# Side-chain changes in a minibinder against TonB

The target was TonB from an unclassified Dysgonomonas, a protein whose family supplies energy to bacterial outer-membrane transporters. Its sequence here may cover a single domain.

Target sequence: MRIFKTTLLILLTTLAINLNAQNEIIINKALEIQCEEDSNEESTEEKPYVFVEQMPSFVGAEMAMVEFIHTNLVYPEEALKEGVQGRIVIRFVVTRDGDLTGITVLRGIGHGCDEEAVRIVESMPRWTPGSQNGVAVPVYYTLIVPFRLPAKDTGVAD

The site comprised strands bearing both arginines and nonpolar residues, a neighbouring helix, and a loop with aromatic side chains. The 65-residue binder met it mainly through helices 2 and 3.

Starting design: MSSEEEKREVLRRMEEVFERNPKLRRYIIYKMGFYRGYGGMDDEEKDEILYILFKDILKNLEERQ

All structures and outcomes here were predicted by computation, and none was measured. Each variant was made from the incumbent, the best design up to that point.

## Tyr27→Phe/Ile49→Thr/Leu61→Gly

In binder helix 2, Tyr27 lay against TonB's Phe51 and Met55. In helix 3, Ile49 touched TonB's Arg87, Val89 and Ile144, and Leu61 touched its Val50. The variant ranked far lower than the start and was dropped. No reliable pose emerged, so the new contacts were unknown. Removing nonpolar surface at two points along helix 3 was a plausible cause.

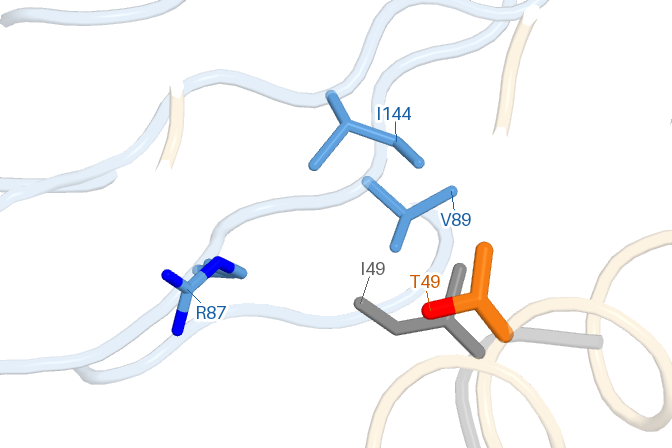
Ile49→Thr laid onto the earlier pose, with the old side chain gray, the new one orange, and TonB's Arg87, Val89 and Ile144 blue. Each close-up shows one of several predicted models, with close polar atoms joined by dashes; the text follows the consensus of the predictions, so the two can differ.

## Arg20→His/Asn60→Tyr

Arg20 in helix 1 had no lasting target contact, while Asn60 in helix 3 hydrogen-bonded to TonB's Arg91 and touched its Tyr140. The pair was predicted to diminish binding. In a shifted pose, Tyr60 lay on TonB's Tyr49 and Val50 instead, and binder Leu61 lost Val50. The ring may have been too bulky for the asparagine's place.

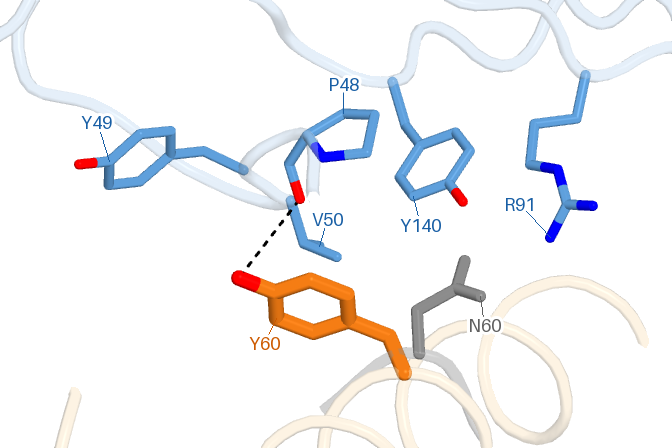
Asn60→Tyr with TonB's Pro48, Tyr49, Val50, Arg91 and Tyr140.

## Glu48→Asp/Asn60→Asp

Glu48 in helix 3 formed a salt bridge with TonB's Arg107, and Asn60 met its Arg91 and Tyr140. With aspartate at both positions, the design ranked far lower. Asp48 kept the bridge, but Asp60 touched only TonB's Val50, and binder Lys23 and Leu61 lost contacts as the pose moved. A carboxylate may have been costly to bury near that valine.

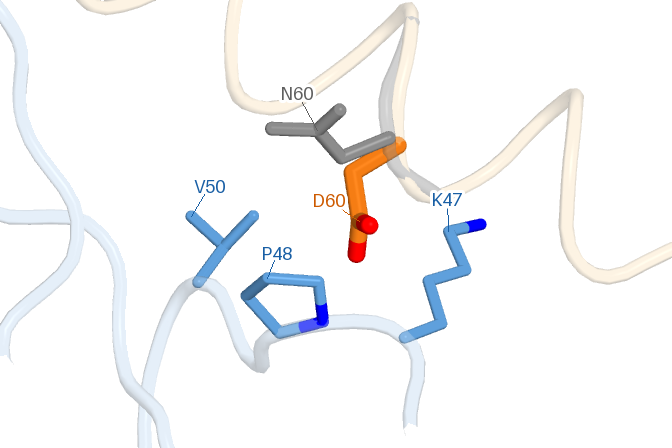
Asn60→Asp with TonB's Lys47, Pro48 and Val50, the old binder laid onto the new pose.

## Met41→Ser/Ile52→Met

Met41, in the loop between helices 2 and 3, rested on TonB's Arg87, and Ile52 in helix 3 on its Leu106 and Arg107. This variant ranked lower, leaving the start as incumbent. Both new residues only grazed the target. Binder Gly40 and Glu45 gained hydrogen bonds to Arg87, which apparently did not repay the lost packing.

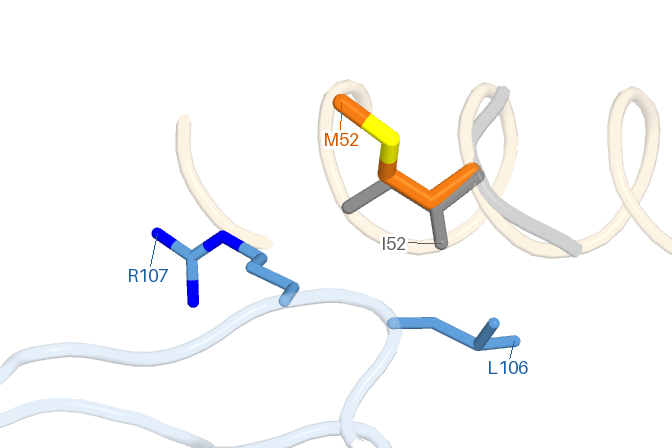
Ile52→Met with TonB's Leu106 and Arg107, the old binder laid onto the new pose.

## Leu11→Phe/Asn60→Leu

Leu11 in helix 1 made no steady contact with TonB, whereas Asn60 hydrogen-bonded to its Arg91 and touched its Tyr140. The changes were predicted to boost binding greatly, and the variant became the incumbent.

Leu60 gave up the hydrogen bond and packed against both Arg91 and Tyr140. Leucine plausibly suited the arginine's hydrocarbon stem and the aromatic ring, without tyrosine's bulk or aspartate's charge. Binder Ile49 and Ile52 lost some packing. Phe11 stayed off the interface, but its contribution could not be separated from that of Leu60.

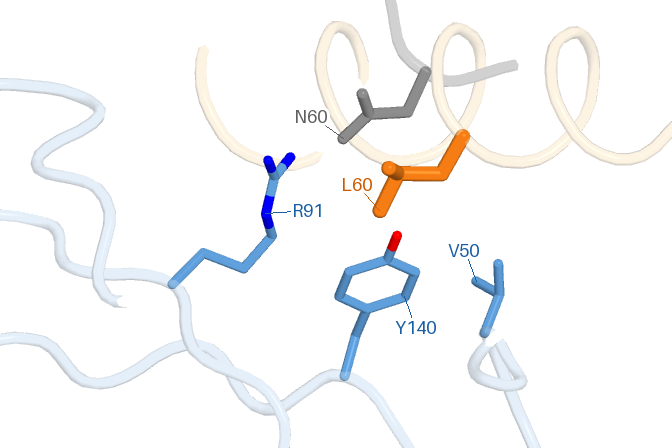
Asn60→Leu with TonB's Val50, Arg91 and Tyr140.

## Tyr35→Ala/Gly39→Ala/Lys46→Tyr

In helix 2, Tyr35 touched TonB's Ile144 and hydrogen-bonded to its backbone, while the Gly39 backbone bonded to TonB's Arg87 and Arg148. Lys46 in helix 3 had no steady target partner. The variant ranked higher, and all three changes were carried forward.

Ala35 only brushed Ile144, but the pose shifted so that binder Met32 packed there and binder Tyr38 took over the backbone bond. Ala39 kept the Arg87 bond and nestled against TonB's Arg87 and Pro146, while Tyr46 stayed clear. The small residue at 35 may have let helix 2 reseat, with alanine at 39 adding packing and helix stability.

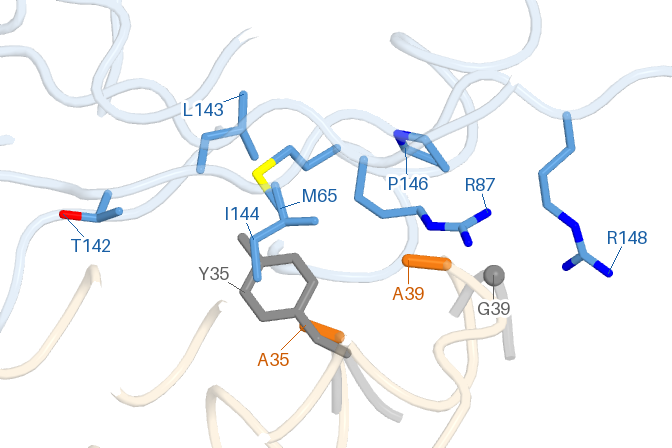
Gly39→Ala and Tyr35→Ala with TonB residues including Arg87, Ile144, Pro146 and Arg148.

## Lys31→Tyr/Ala35→Val/Glu45→Asp

Lys31 in helix 2 lay on TonB's Thr142 and bonded to its backbone, and Ala35 brushed TonB's Ile144. Glu45 in helix 3 formed salt bridges with TonB's Arg87 and Arg107 and bonded to the Arg87 backbone. Predicted binding diminished. Tyr31 kept its hydrogen bond but not the packing, and the shorter Asp45 reached only Arg87. Val35 packed against Ile144 while binder Met32 and Tyr38 stopped doing so, suggesting crowding.

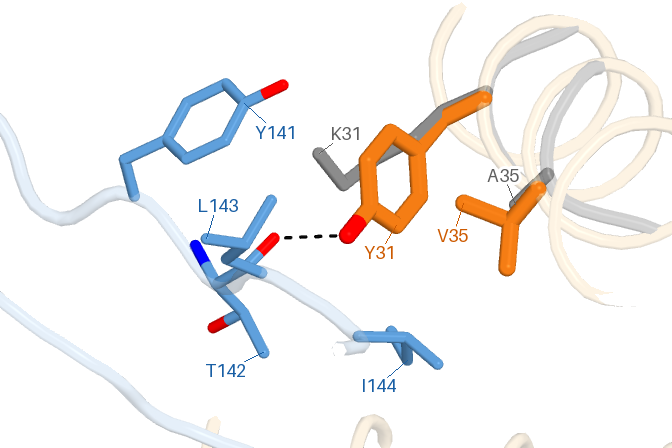
Lys31→Tyr and Ala35→Val with TonB's Tyr141 through Ile144, the old binder laid onto the new pose.

## Tyr27→His/Tyr30→Phe/Glu45→Tyr

In helix 2, Tyr27 touched TonB's Phe51 and Met55, and Tyr30 its Glu62. Glu45 paired with TonB's Arg87 and Arg107. The combination ranked lower. His27 kept both partners, Phe30 hardly reached Glu62, and Tyr45 lay against the arginines without salt bridges. Packing lost by binder Lys31, Ile49 and Arg64 in the shifted pose may have contributed.

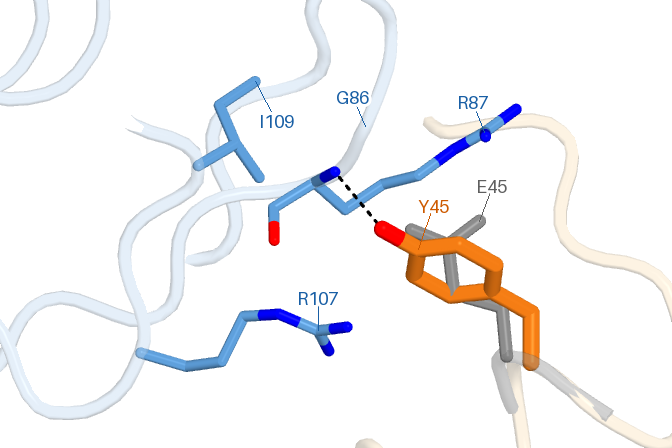
Glu45→Tyr with TonB's Gly86, Arg87, Arg107 and Ile109, the old binder laid onto the new pose.

## Leu24→Ile/Phe34→Met/Ala35→Leu

Along helix 2, Leu24 touched TonB's Phe51, Phe34 covered Glu62, Met63 and Val66 on the TonB helix, and Ala35 brushed TonB's Ile144. A large drop in binding was predicted. Ile24 held Phe51, but Met34 kept only Glu62, and Leu35 found no steady partner. Losing the broad ring while enlarging its neighbour probably unseated helix 2.

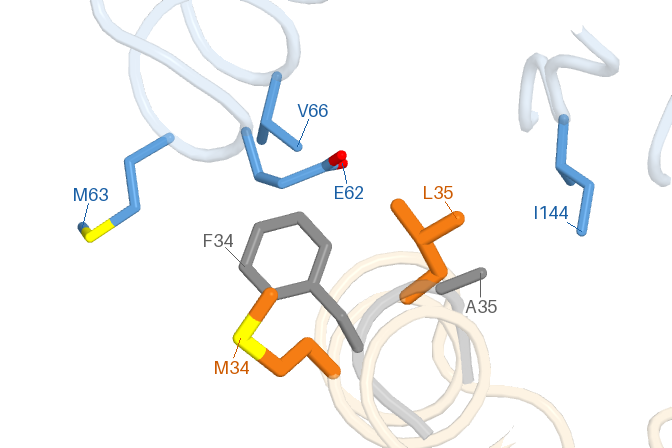
Phe34→Met and Ala35→Leu with TonB's Glu62, Met63, Val66 and Ile144.

## Tyr27→Phe/Ala39→Ile

Tyr27 rested on TonB's Phe51 and Met55, and Ala39 on its Arg87 and Pro146. This pair ranked lower than the incumbent. Phe27 kept only Met55. Ile39 additionally reached TonB's Ile144 and Arg148, but binder Tyr38 lost both its packing and its hydrogen bond at Ile144. The larger side chain seemed to gain contact at its neighbour's expense.

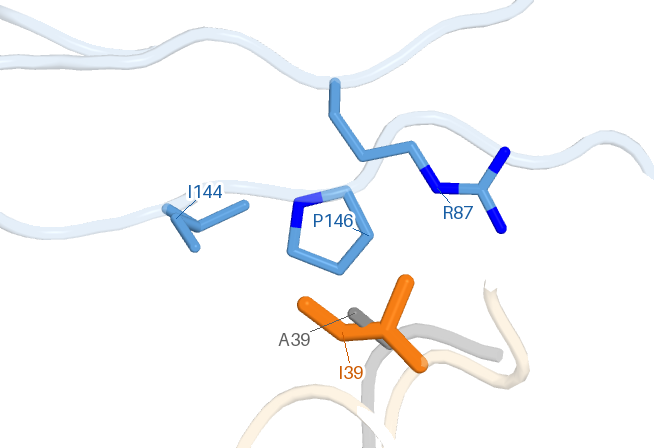
Ala39→Ile with TonB's Arg87, Ile144 and Pro146, the old binder laid onto the new pose.

## Ala39→Val/Met41→Trp/Arg64→Gln

Ala39 and Met41 both touched TonB's Arg87. Arg64, late in helix 3, bonded to the backbone of TonB's Lys47 and Pro48 and lay on its Tyr49. The variant ranked far lower. Gln64 retained only the Pro48 bond. Val39 kept alanine's contacts and Trp41 reached TonB's Ile144, where binder Tyr38 lost its packing. Crowding there and a looser hold on the TonB loop could both have mattered.

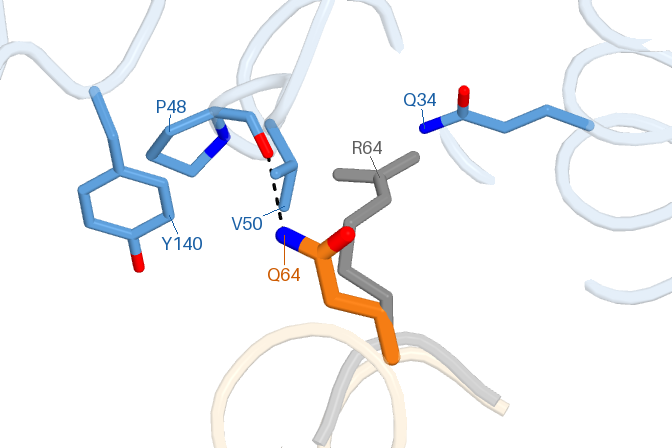
Arg64→Gln with TonB's Gln34, Pro48, Val50 and Tyr140, the old binder laid onto the new pose.

## Ala39→Glu/Ile49→Glu/Ile52→Gln

Ala39 touched TonB's Arg87 and Pro146, Ile49 sat among its Arg87, Val89, Arg107 and Ile144, and Ile52 leaned on Arg107. These changes were predicted to diminish binding sharply. Both glutamates formed salt bridges, yet Glu49 lost Val89 and Ile144, and Gln52 scarcely met Arg107. Despite its positive charge, this patch appeared to favor nonpolar cover.

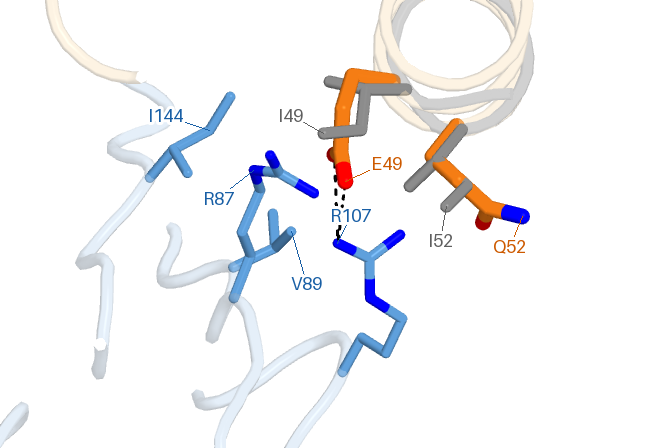
Ile49→Glu and Ile52→Gln with TonB's Arg87, Val89, Arg107 and Ile144, the old binder laid onto the new pose.

## Lys31→Tyr/Phe34→Leu/Glu45→Tyr

Lys31 engaged TonB's Thr142, Phe34 its helix, and Glu45 its Arg87 and Arg107. The result ranked lower. Both tyrosines preserved the hydrogen bonds to the target backbone, though the salt bridges at 45 disappeared. Leu34, like methionine earlier, touched TonB's Glu62 but missed Met63 and Val66, again suggesting that the ring was needed to span them.

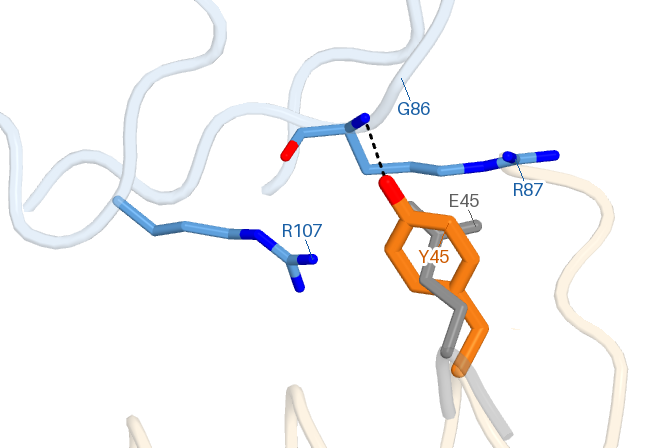
Glu45→Tyr with TonB's Gly86, Arg87 and Arg107.

## Met32→Lys/Phe34→Ile/Asp56→Tyr

Met32 in helix 2 touched TonB's Ile144, and Phe34 covered the TonB helix. Asp56 in helix 3 formed a salt bridge with TonB's Arg91 and touched its Leu106. The variant ranked far lower. It could not be placed on the target with confidence, so contacts offered no explanation, although disturbing three patches at once may have been too much.

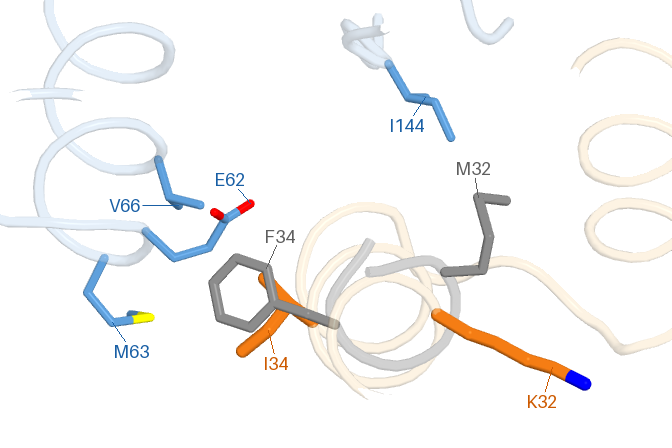
Phe34→Ile and Met32→Lys with TonB's Glu62, Met63, Val66 and Ile144.

## Tyr30→His/Met32→Arg/Leu53→Val

Tyr30 lay on TonB's Glu62, Met32 on its Ile144, and Leu53 of helix 3 on its Thr142. Predicted binding diminished greatly. His30 and Val53 made only glancing contact, and Arg32 left Ile144 to bond with the Thr142 backbone. That bond was probably a poor exchange for packing at all three positions.

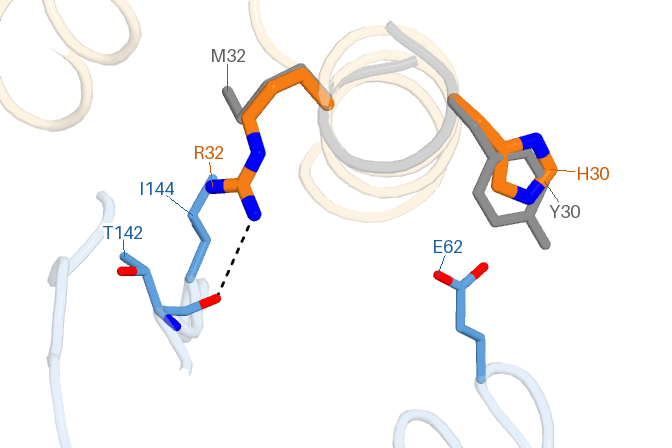
Met32→Arg and Tyr30→His with TonB's Glu62, Thr142 and Ile144.

## Leu24→Tyr/Glu45→Arg

Leu24 touched TonB's Phe51, and Glu45 bridged to its Arg87 and Arg107. The variant ranked about level with the incumbent, which was retained. Tyr24 stayed on Phe51, and Arg45 lay against Arg87 despite their like charges. Either the salt bridges mattered little, or the tyrosine and new contacts from binder Asn21, Lys31 and Gly40 offset their loss.

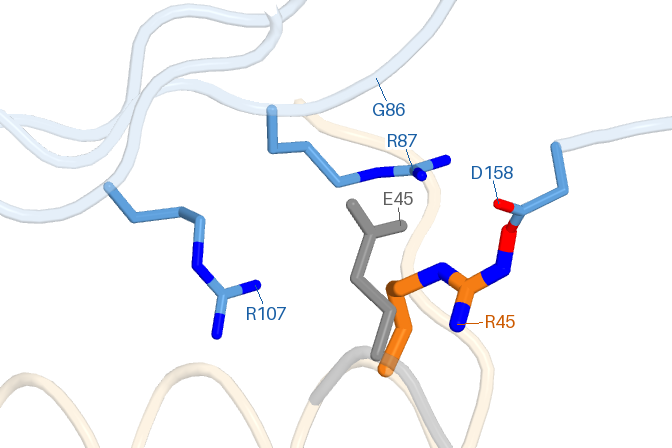
Glu45→Arg with TonB's Gly86, Arg87, Arg107 and Asp158.

## Leu24→Val/Ala39→Gly

Leu24 rested on TonB's Phe51, and Ala39 against its Arg87 and Pro146. Trimming both was predicted to diminish binding. Val24 still touched Phe51. Gly39 made backbone bonds to TonB's Arg87 and Arg148 but no longer packed, and binder Met32 came away from TonB's Ile144. This was consistent with a useful alanine methyl, though that change was not tested alone.

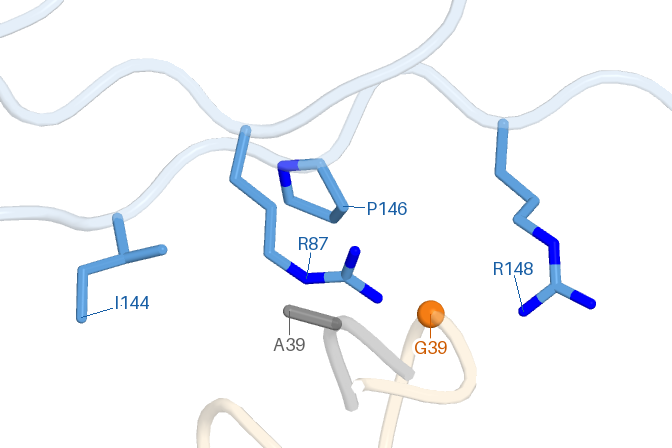
Ala39→Gly with TonB's Arg87, Ile144, Pro146 and Arg148.

## The final design and what TonB wants from a binder

The best design carried Leu11→Phe/Tyr35→Ala/Gly39→Ala/Lys46→Tyr/Asn60→Leu. It ranked far higher than the start, and its interface was predicted with confidence.

Final design: MSSEEEKREVFRRMEEVFERNPKLRRYIIYKMGFARGYAGMDDEEYDEILYILFKDILKLLEERQ

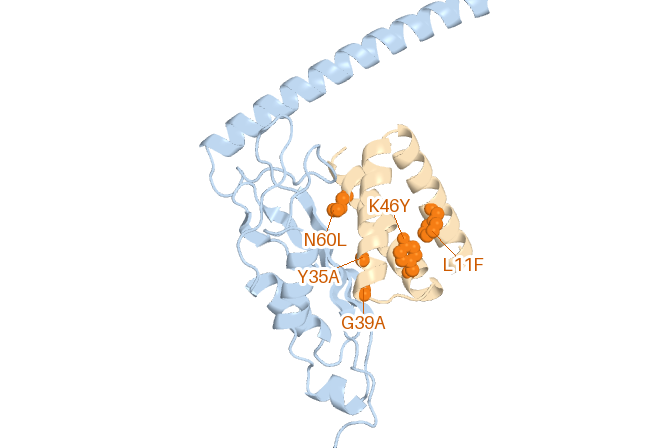
The final complex, with TonB pale blue, the binder pale orange, and side chains that differ from the start as orange spheres.

Because changes always came in groups, preferences at single positions remained inferences. On binder helix 2, the predictions favored Phe34 across the TonB helix, Tyr30 on TonB's Glu62, and Leu24 and Tyr27 on its Phe51. Binder Lys31 and Tyr38 hydrogen-bonded to the target's strand backbone, and Met32 covered its Ile144. Alanine was favored at 35 and 39, where it seemed to leave room for these neighbours.

On helix 3, the predictions favored aliphatic side chains: Ile49, Ile52 and Leu53 over the target strands, and Leu60 among TonB's Val50, Arg91 and Tyr140. Binder Glu45, Asp56 and Arg64 supplied polar contacts, although a variant with the charge at 45 reversed held its rank.

The predictions argued against replacing the ring at 34, adding bulk at 35 or 39, and placing charge at 32, 49 or 60. Even beside TonB's arginines, they generally favored keeping nonpolar packing over trading it for salt bridges or hydrogen bonds.